A protein surface built largely of strands poses an awkward chemical problem. Charged side chains and polar backbone groups lie beside greasy ones, and a binder must cover the nonpolar parts while compensating the polar ones for the water they lose. Here the surface belonged to a DUF2442 domain-containing protein from Clostridium, and the binder was a 125-residue nanobody. All structures and binding effects described below were predicted by computation, and none was measured.

Target sequence: MVKEVIPKDDYILQLKLNTKEKILFDVKPYLNIGDFIILKDLKEFENFIADEGGVCWNCGVSLSWDTILK

Starting nanobody: EVQLVESGGGLVEAGGSLRLSCVASGLTSSIKTMAWFRQVPGQEREFVSHIYWSGGGTYYADSVKGRFTISRDNAKNAMYLQMNELKPDDTAVYYCAAVEGRIIGVIDPEDVDFWGQGTQVTVSS

Folding the sequences together gives this model.
């Protein structure tokens, strides 16, 4: 289970699992898809909530944990 | 250095209200979550609530949900805890806490990066 999400440089999300394992997820492949282009603005990229389902950005786009962790 | 200073504690009758403040200094851009914990002597620190330092994320422990409201004012580097319908079981030292990442759900005390000094809240019956 993901417990912590830290936005890093270059559109990377660092995920910390409840096991303390750290995973890096690269958002850049999504930045040319639909409304994800909004996340190119770093203020928007850092403006998200996370829950048991995934990451939801304020601008309205989201990615599920199934997508991020596959 | 990150420093967190709590204020607003005191003595209040059951059913009453208090508002706690935490003023932060030296916050780095890596601090993403601020939180309240509380501790009764002889017990471990108990998670109360957290708020993301930007955006709209908040989370509450079940024991305070509906009675407590966490909020922030980034212009003042301040976080607040509005405590309504206080019960004797809410008596504790309340701590402000800061965490580097965005936390999902309850924060374990071992994952807190910075602590304040605490402010006493006493709820009389």
């Amino acid at each position: 289970m993901v417990k912590e999400v830290i936005p890093k440089d270059d559109y990377i999300l660092q995920l910390k699992l409840n096991t303390k394992e750290k995973i890096l997820f690269d958002v850049k492949p999504y930045l040319n898809i639909g409304d994800f282009i909004i996340l190119k603005d770093l203020k928007e990229f850092e403006n998200f909530i996370a829950d048991e389902g995934g990451v939801c950005w304020n601008c309205g786009v989201s990615l599920s944990w199934d997508t991020i962790l596959k | 250095e990150v420093q967190l200073v709590e204020s607003g504690g005191g003595l209040v009758e059951a059913g009453g209200s208090l508002r706690l403040s935490c003023v932060a200094s030296g916050l780095t851009s890596s601090i993403k979550t601020m939180a309240w914990f509380r501790q009764v002597p002889g017990q471990e620190r108990e998670f109360v609530s957290h708020i993301y330092w930007s955006g709209g994320g908040t989370y509450y422990a079940d024991s305070v949900k509906g009675r407590f409201t966490i909020s922030r004012d980034n212009a003042k580097n301040a976080m607040y805890l509005q405590m309504n319908e206080l019960k004797p079981d809410d008596t504790a030292v309340y701590y402000c806490a800061a965490v580097e990442g965005r936390i999902i759900g309850v924060i374990d005390p071992e994952d807190v990066d910075f602590w304040g000094q605490g402010t006493q809240v006493t709820v009389s019956s």

Residues are numbered sequentially along each chain, without an antibody numbering scheme. Every mutation was made in the nanobody, and each step was compared with the best design so far, called the template. The first template had no reliably predicted position on the target.

Step 1, S54→N in CDR2, ranked lower. Asparagine offers a larger polar group than serine, but neither version settled into a dependable binding mode, so no contact could explain the decline. The serine stayed.

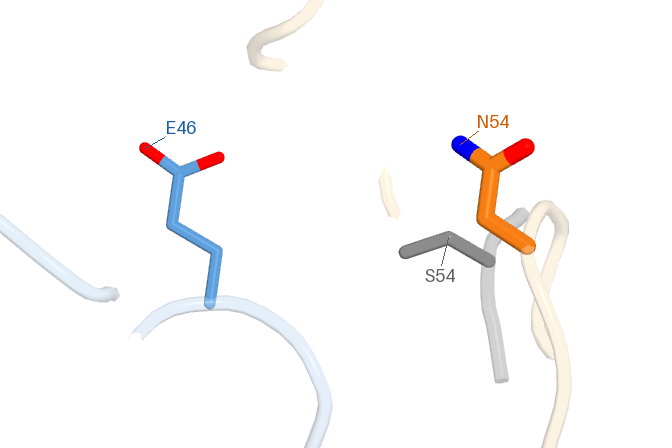
S54→N is shown near target E46, with the old side chain in gray, the new one in orange and target residues in blue. Here and below, any dashes link polar atoms that lie close in one sampled model; only those that persist from model to model count as bonds in the text.

Step 2, R102→S in CDR3, left the ranking essentially unchanged. Trading a long, positively charged side chain for a small hydroxyl left the placement of the nanobody as uncertain as before, and the mutation was not kept.

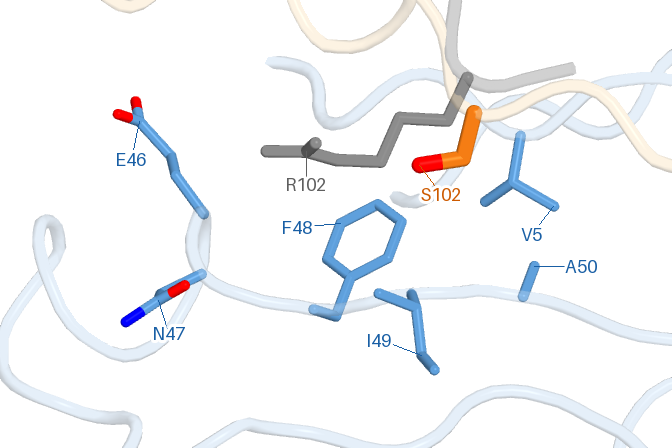
R102→S is shown with target V5 and E46 through A50.

Step 3 combined R102→Y with I103→P, both in CDR3, and came out far ahead in the prediction. A well-defined complex now appeared. Y102 paired its backbone with that of target V5, lay against target P7 and F48, and hydrogen-bonded to the backbone of target E46. Tyrosine suits such a spot because its ring covers nonpolar surface while its hydroxyl can reach a polar partner. P103 only grazed target K3 and E4, although proline may have stiffened the loop. The step did not separate the two contributions, and both mutations entered the template.

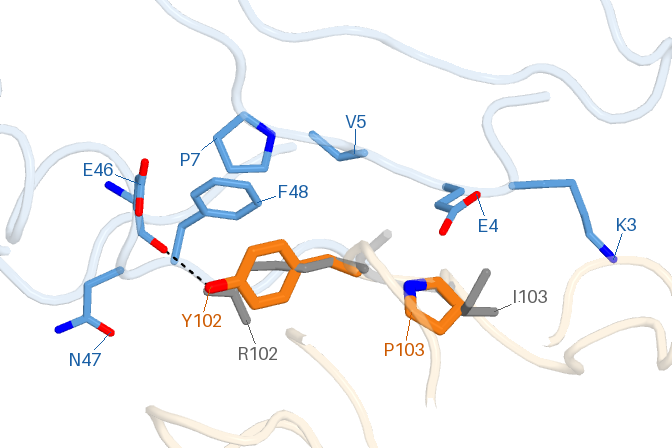
R102→Y and I103→P are shown with target K3, E4, V5, P7, E46 and F48.

In step 4, P103→L was computed to be strongly unfavorable. The proline had made little contact with the target, yet with leucine the complex could no longer be placed reliably. Its value therefore probably lay in restricting the backbone of CDR3, which leucine cannot do in the same way. Proline was retained.

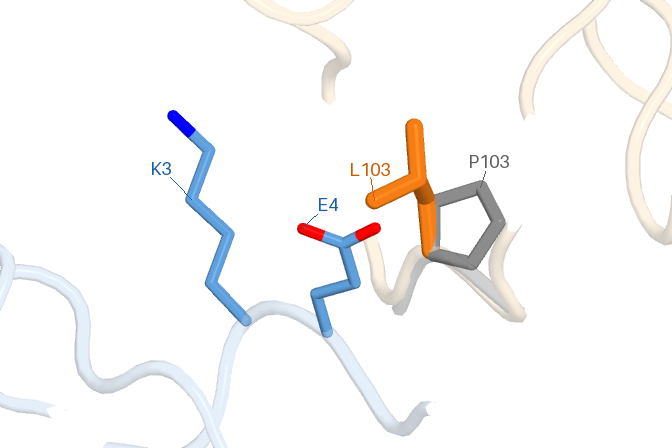
P103→L is shown beside target K3 and E4.

Y102→M, in step 5, underperformed in silico. Methionine preserved the backbone pairing with target V5 and still touched target F48, but it gave up the packing on P7 and the hydrogen bond to E46. The nanobody's V106 also lost its bond to the backbone of target K3. A flexible, nonpolar chain apparently did only part of the tyrosine's job, so Y102 remained.

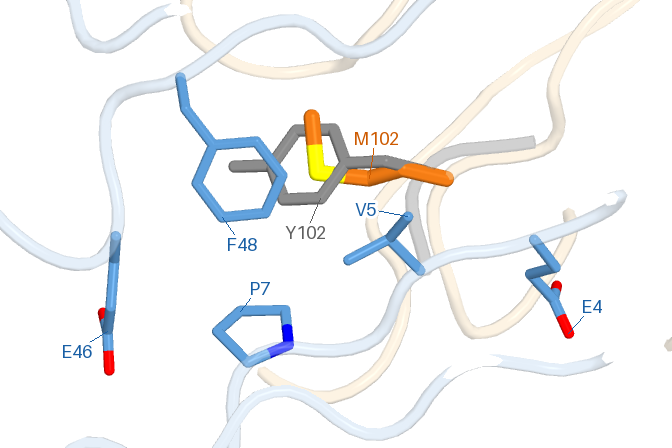
Y102→M is shown with target V5, P7, E46 and F48.

Step 6 paired K32→Q in CDR1 with Y52→W in CDR2 and ranked far lower. In the template, K32 formed a salt bridge with target E46, while Y52 rested on target I49 and hydrogen-bonded to the backbone of A50. Glutamine lacks the charge, and tryptophan is bulkier and has no hydroxyl. Either change could have cost the complex its defined arrangement, and both were discarded.

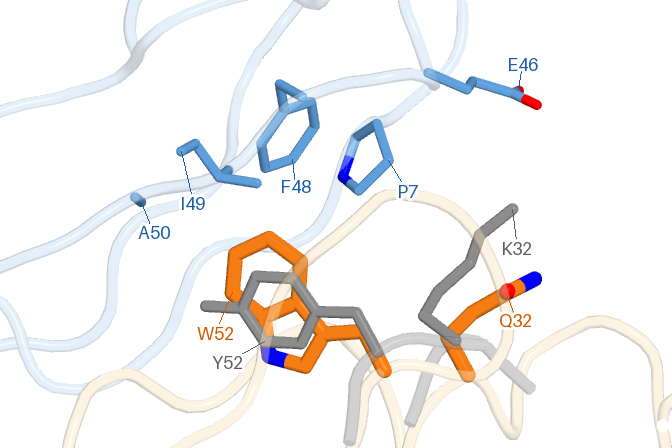
K32→Q and Y52→W are shown with target E46, F48, I49 and A50.

With K32→F and I104→F in step 7, the modelled interface deteriorated sharply. I104, in CDR3, had nestled among target V2, K3, A50, D51 and W65 while pairing its backbone with K3. A rigid aromatic ring may have fitted that space poorly, but the charge at position 32 was removed too, so the cause remained ambiguous. No dependable complex was predicted, and the template stood.

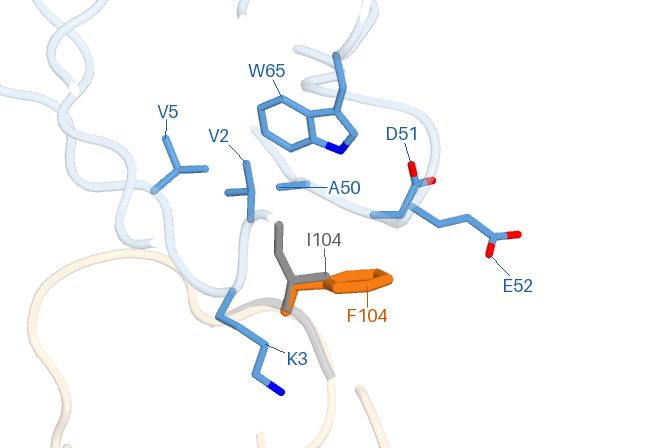
I104→F is shown among target V2, K3, A50, D51 and W65.

Step 8, G55→W in CDR2, came out behind in the prediction. Whereas glycine had merely brushed target N47, tryptophan spread over target N47, F48 and I49 and hydrogen-bonded to the backbone of F48. These added contacts did not explain the result, though accommodating so large a residue may have carried a cost. It was not adopted.

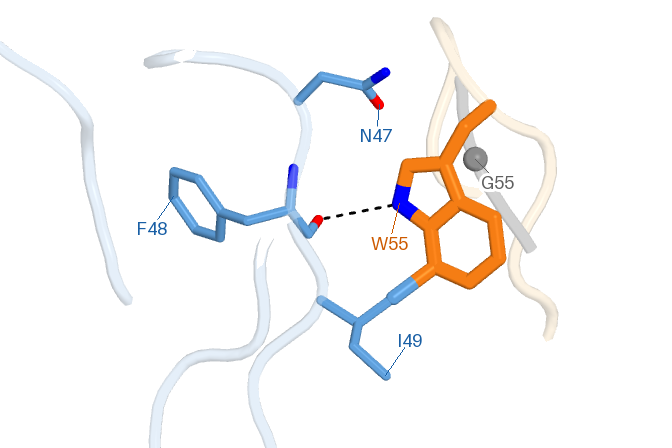
G55→W is shown against target N47, F48 and I49.

Step 9 introduced S54→V in CDR2 and V99→A in CDR3 and was computed to be about neutral. Before and after, position 54 only skimmed target N47, and position 99 only skimmed target E4. Both seemed to lie at the rim, where modest changes mattered little, and neither mutation was carried forward.

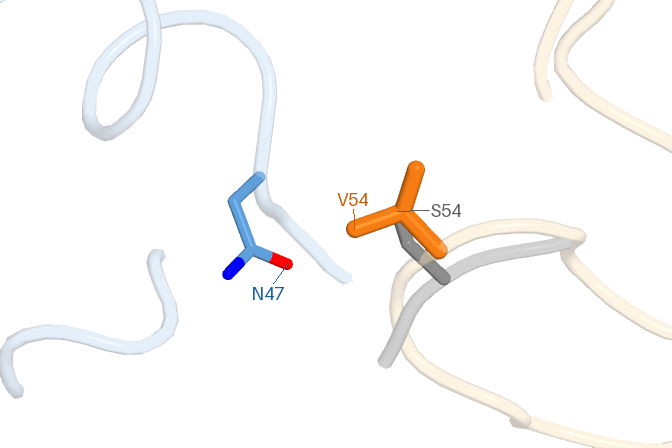
S54→V is shown beside target N47.

In step 10, G55→S together with E100→T in CDR3 outperformed the template in silico by a wide margin. S55 lay against target N47 and F48 and hydrogen-bonded to the backbone of F48, with far less bulk than tryptophan. E100 had been in marginal contact with target E4 and I6, whereas T100 made no lasting contact, so removing a negative charge near E4 may have relieved repulsion. Meanwhile the hydrogen bond from the nanobody's Y102 shifted from the backbone of target E46 to its side chain. Neither mutation could be credited alone, and both joined the template.

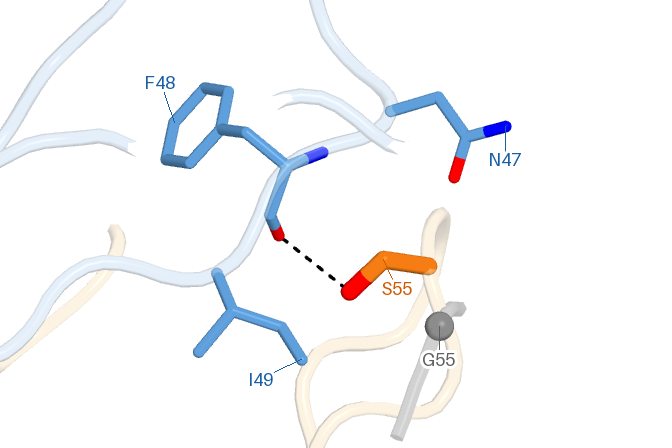
G55→S is shown with target N47, F48 and I49.

Step 11, I104→N, was computed to be highly unfavorable, and the predicted complex lost its definition. Asparagine is close to isoleucine in size, but it brought a polar amide to a position enclosed by target V2, A50 and W65, along with K3 and D51. This single mutation suggested that the cavity favored a well-fitted nonpolar side chain. Isoleucine was kept.

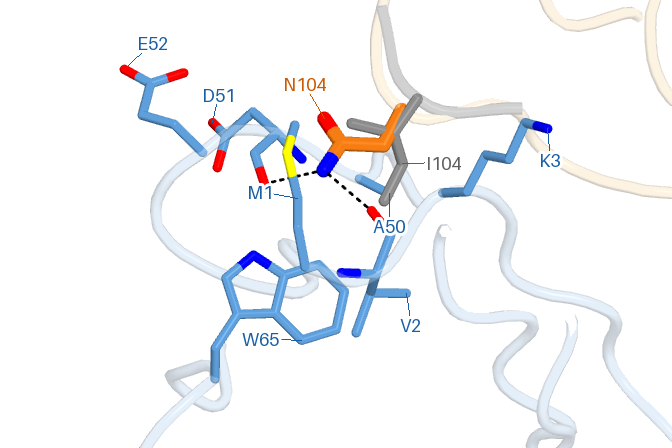
I104→N is shown among target V2, K3, A50, D51 and W65.

K32→F and Y102→G, combined in step 12, ranked much lower. Glycine maintained the backbone pairing with target V5 but surrendered everything the tyrosine side chain had done at V5, P7, E46 and F48. F32 leaned on target P7 and F48 instead of forming a salt bridge with E46. A ring supplied from CDR1 evidently did not make up for these losses, and the pair was rejected.

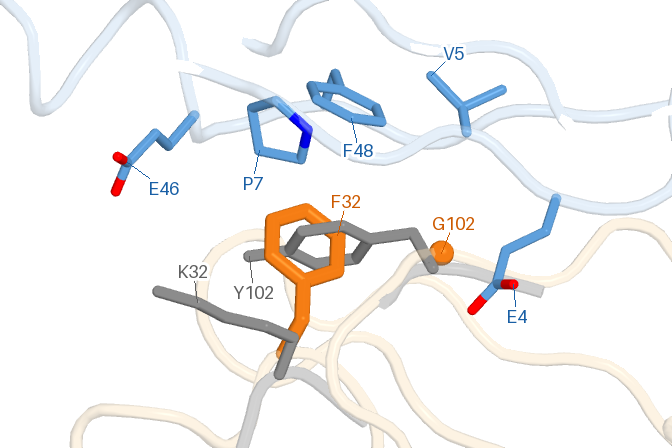
K32→F and Y102→G are shown with target V5, P7, E46 and F48.

In step 13, S55→L with Y102→W underperformed in silico. Leucine touched target N47, F48, I49 and N58 but lacked the serine's hydrogen bond to F48. Tryptophan still covered target V5, P7 and F48, yet it made no bond to E46, and the salt bridge from the nanobody's K32 to E46 also disappeared. New polar contacts from the nanobody's S54, I104 and D111 apparently did not compensate, and the template was unchanged.

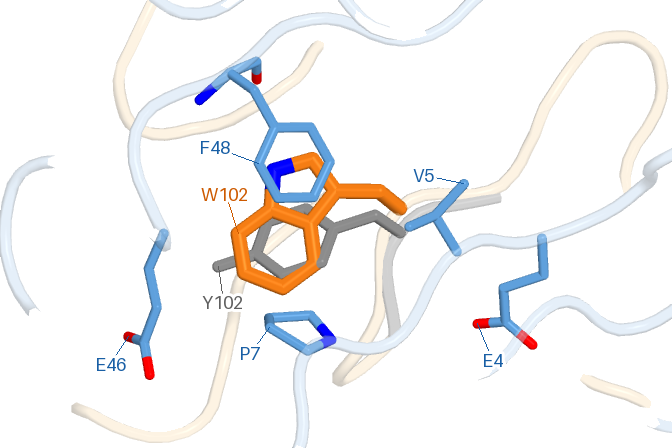
Y102→W is shown with target V5, P7, E46 and F48.

Step 14 made Y52→M in CDR2 and V106→Q in CDR3 and came out far behind in the prediction. Y52 had packed against target F48 and I49 and bonded to the backbone of A50, whereas methionine scarcely reached I49. The nanobody's S55 lost its hold on F48 as well. Q106 gave up the valine's light touch on target K3. A loosened CDR2 was a plausible cause, though the glutamine could not be excluded, and neither was kept.

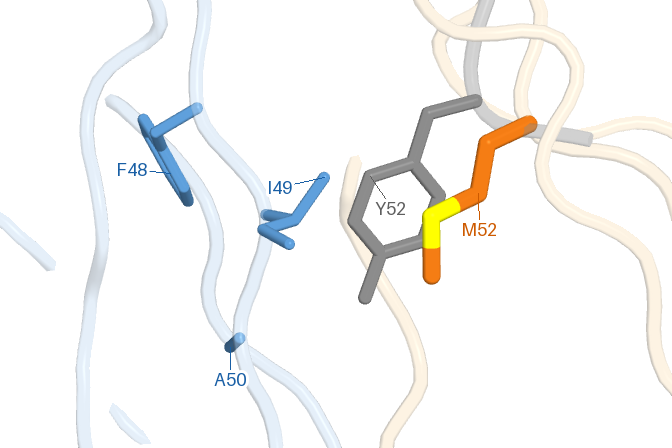
Y52→M is shown with target F48, I49 and A50.

The modelled interface deteriorated severely in step 15, which combined Y102→R with I104→L. Arginine replaced the ring that had covered target P7 and F48, while leucine moved the branch point of the side chain beside target W65. No reliable complex remained. Because arginine at 102 had also accompanied the ill-defined starting design, this step could not show whether leucine alone was tolerated. Both were dropped.

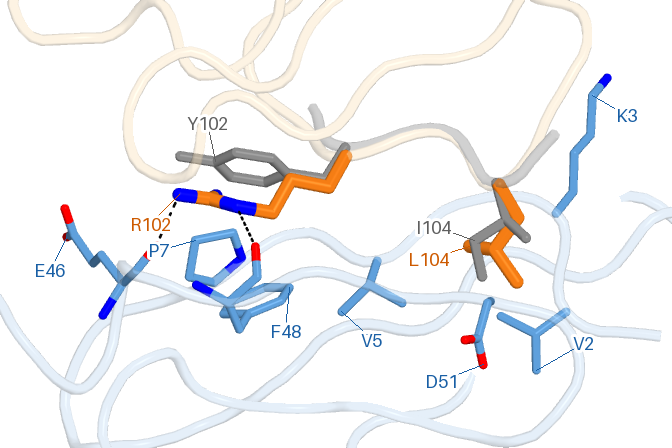
Y102→R and I104→L are shown with target V2, K3, V5, P7, F48 and D51.

Step 16, G57→R in CDR2, ranked higher. Glycine had hardly contacted target I49, but arginine lay along it and formed a salt bridge with target D51. A hydrocarbon stem ending in a positive charge matched this pair of nonpolar and acidic neighbors. Nearby contacts rearranged: the nanobody's S54 gained a hydrogen bond to target N47 and G101 gained one to target E4, while S55 released F48. That serine's bond was thus apparently dispensable. R57 became part of the template.

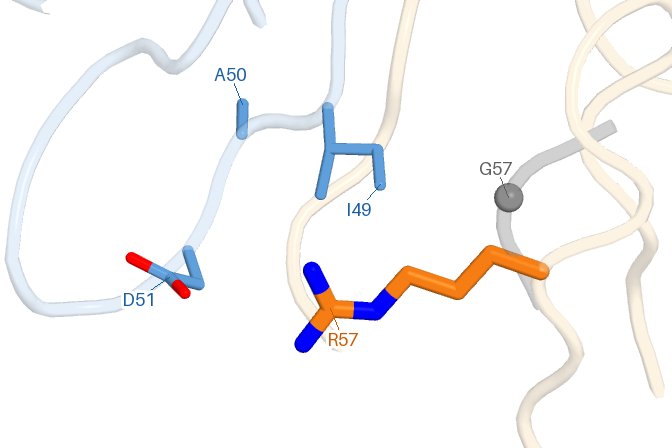
G57→R is shown with target I49, A50 and D51.

Y52→P with R57→Y, in step 17, was computed to be unfavorable. Proline made no steady contact, forfeiting the packing on target I49 and the bond to A50. Y57 still rested on I49 but could not form the salt bridge with target D51. In CDR3, D108 exchanged target K20 for K3, and V106 lost its hydrogen bond to K3. The lost polar contacts probably mattered, and the template was retained.

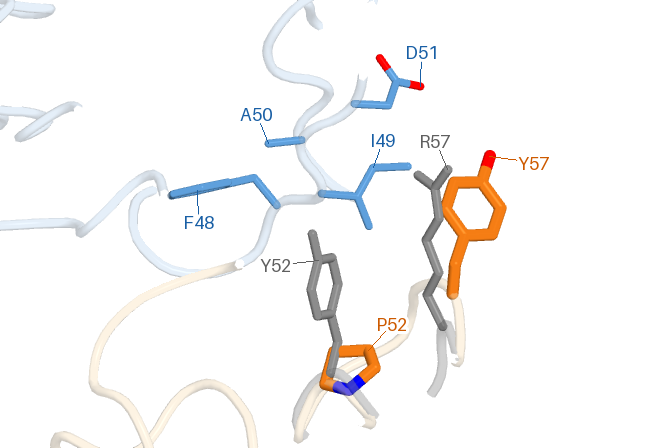
Y52→P and R57→Y are shown with target F48, I49, A50 and D51.

Step 18, K32→I with P103→Y, underperformed badly in silico. Isoleucine abandoned the salt bridge with target E46, and tyrosine gained packing on target E4 at the price of the proline's backbone constraint. The nanobody's Y52 and R57 lost their bonds to target A50 and D51 although neither had been mutated, which suggested that the whole binder had shifted. Neither mutation was retained.

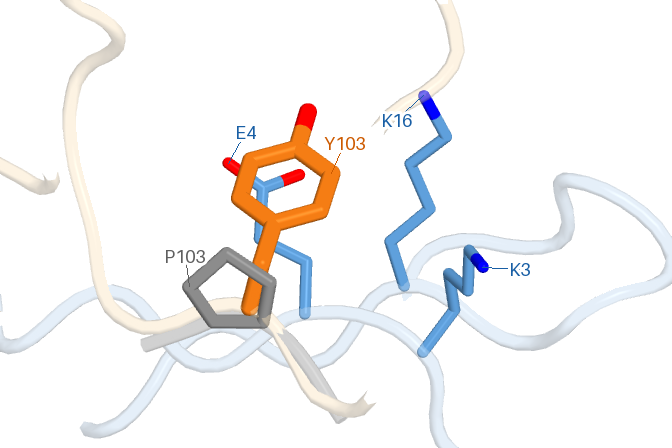
P103→Y is shown with target K3, E4 and K16.

Step 19 combined Y52→N with S55→G and ranked lower. Asparagine, though polar, was seemingly too short to reproduce the tyrosine's bond to target A50, and it only grazed F48 and I49. Glycine lost the contact that S55 had by then made with target I49. The nanobody's D108 and D111 also switched their salt bridges from target K20 to K3. The template was left as it was.

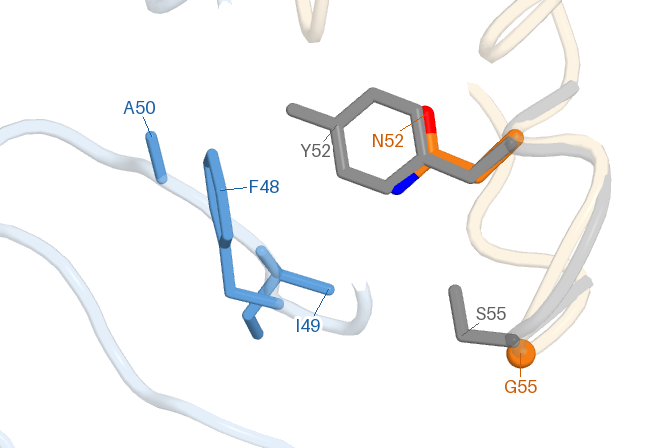
Y52→N and S55→G are shown with target F48, I49 and A50.

The best design overall was the template from step 16, carrying G55→S, G57→R, E100→T, R102→Y and I103→P. It ranked far above the starting nanobody and had a confidently predicted interface.

Final nanobody: EVQLVESGGGLVEAGGSLRLSCVASGLTSSIKTMAWFRQVPGQEREFVSHIYWSSGRTYYADSVKGRFTISRDNAKNAMYLQMNELKPDDTAVYYCAAVTGYPIGVIDPEDVDFWGQGTQVTVSS

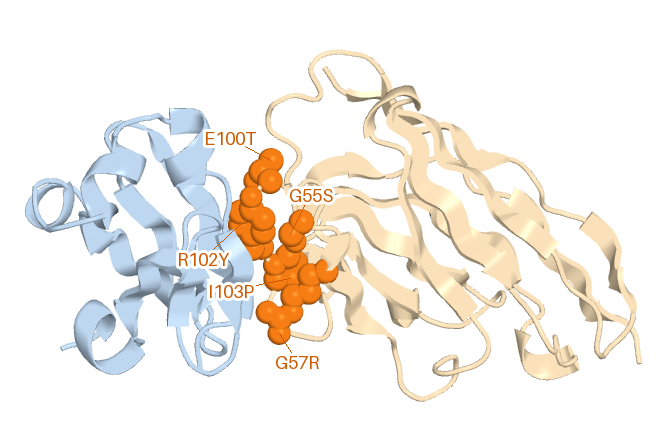
The whole final complex is shown with the target in pale blue, the nanobody in pale orange and the side chains that differ from the start as orange spheres.

For this target, the predictions favored a CDR3 that paired its backbone with the strand at target K3 to V5. That loop did best with tyrosine at 102, covering target P7 and F48 and bonding to E46, proline at 103, probably to hold its shape, and isoleucine at 104, fitted among target V2, A50 and W65. In CDR2, the predictions favored tyrosine at 52, reaching target I49 and the backbone of A50, and arginine at 57, spanning I49 and D51. Serine at 55 and threonine at 100 were favored as a pair.

Complementary charges surrounded this core, with the nanobody's K32 meeting target E46 and its D108, E110 and D111 meeting target K20, while its D113 remained close to the like-charged target E4. The evidence for K32 and Y52 was less direct, since each was only mutated alongside another residue. The predictions disfavored a polar residue at 104, loss of the proline at 103, replacement of either tyrosine, and bulk at 55, even where a larger side chain touched more of the target.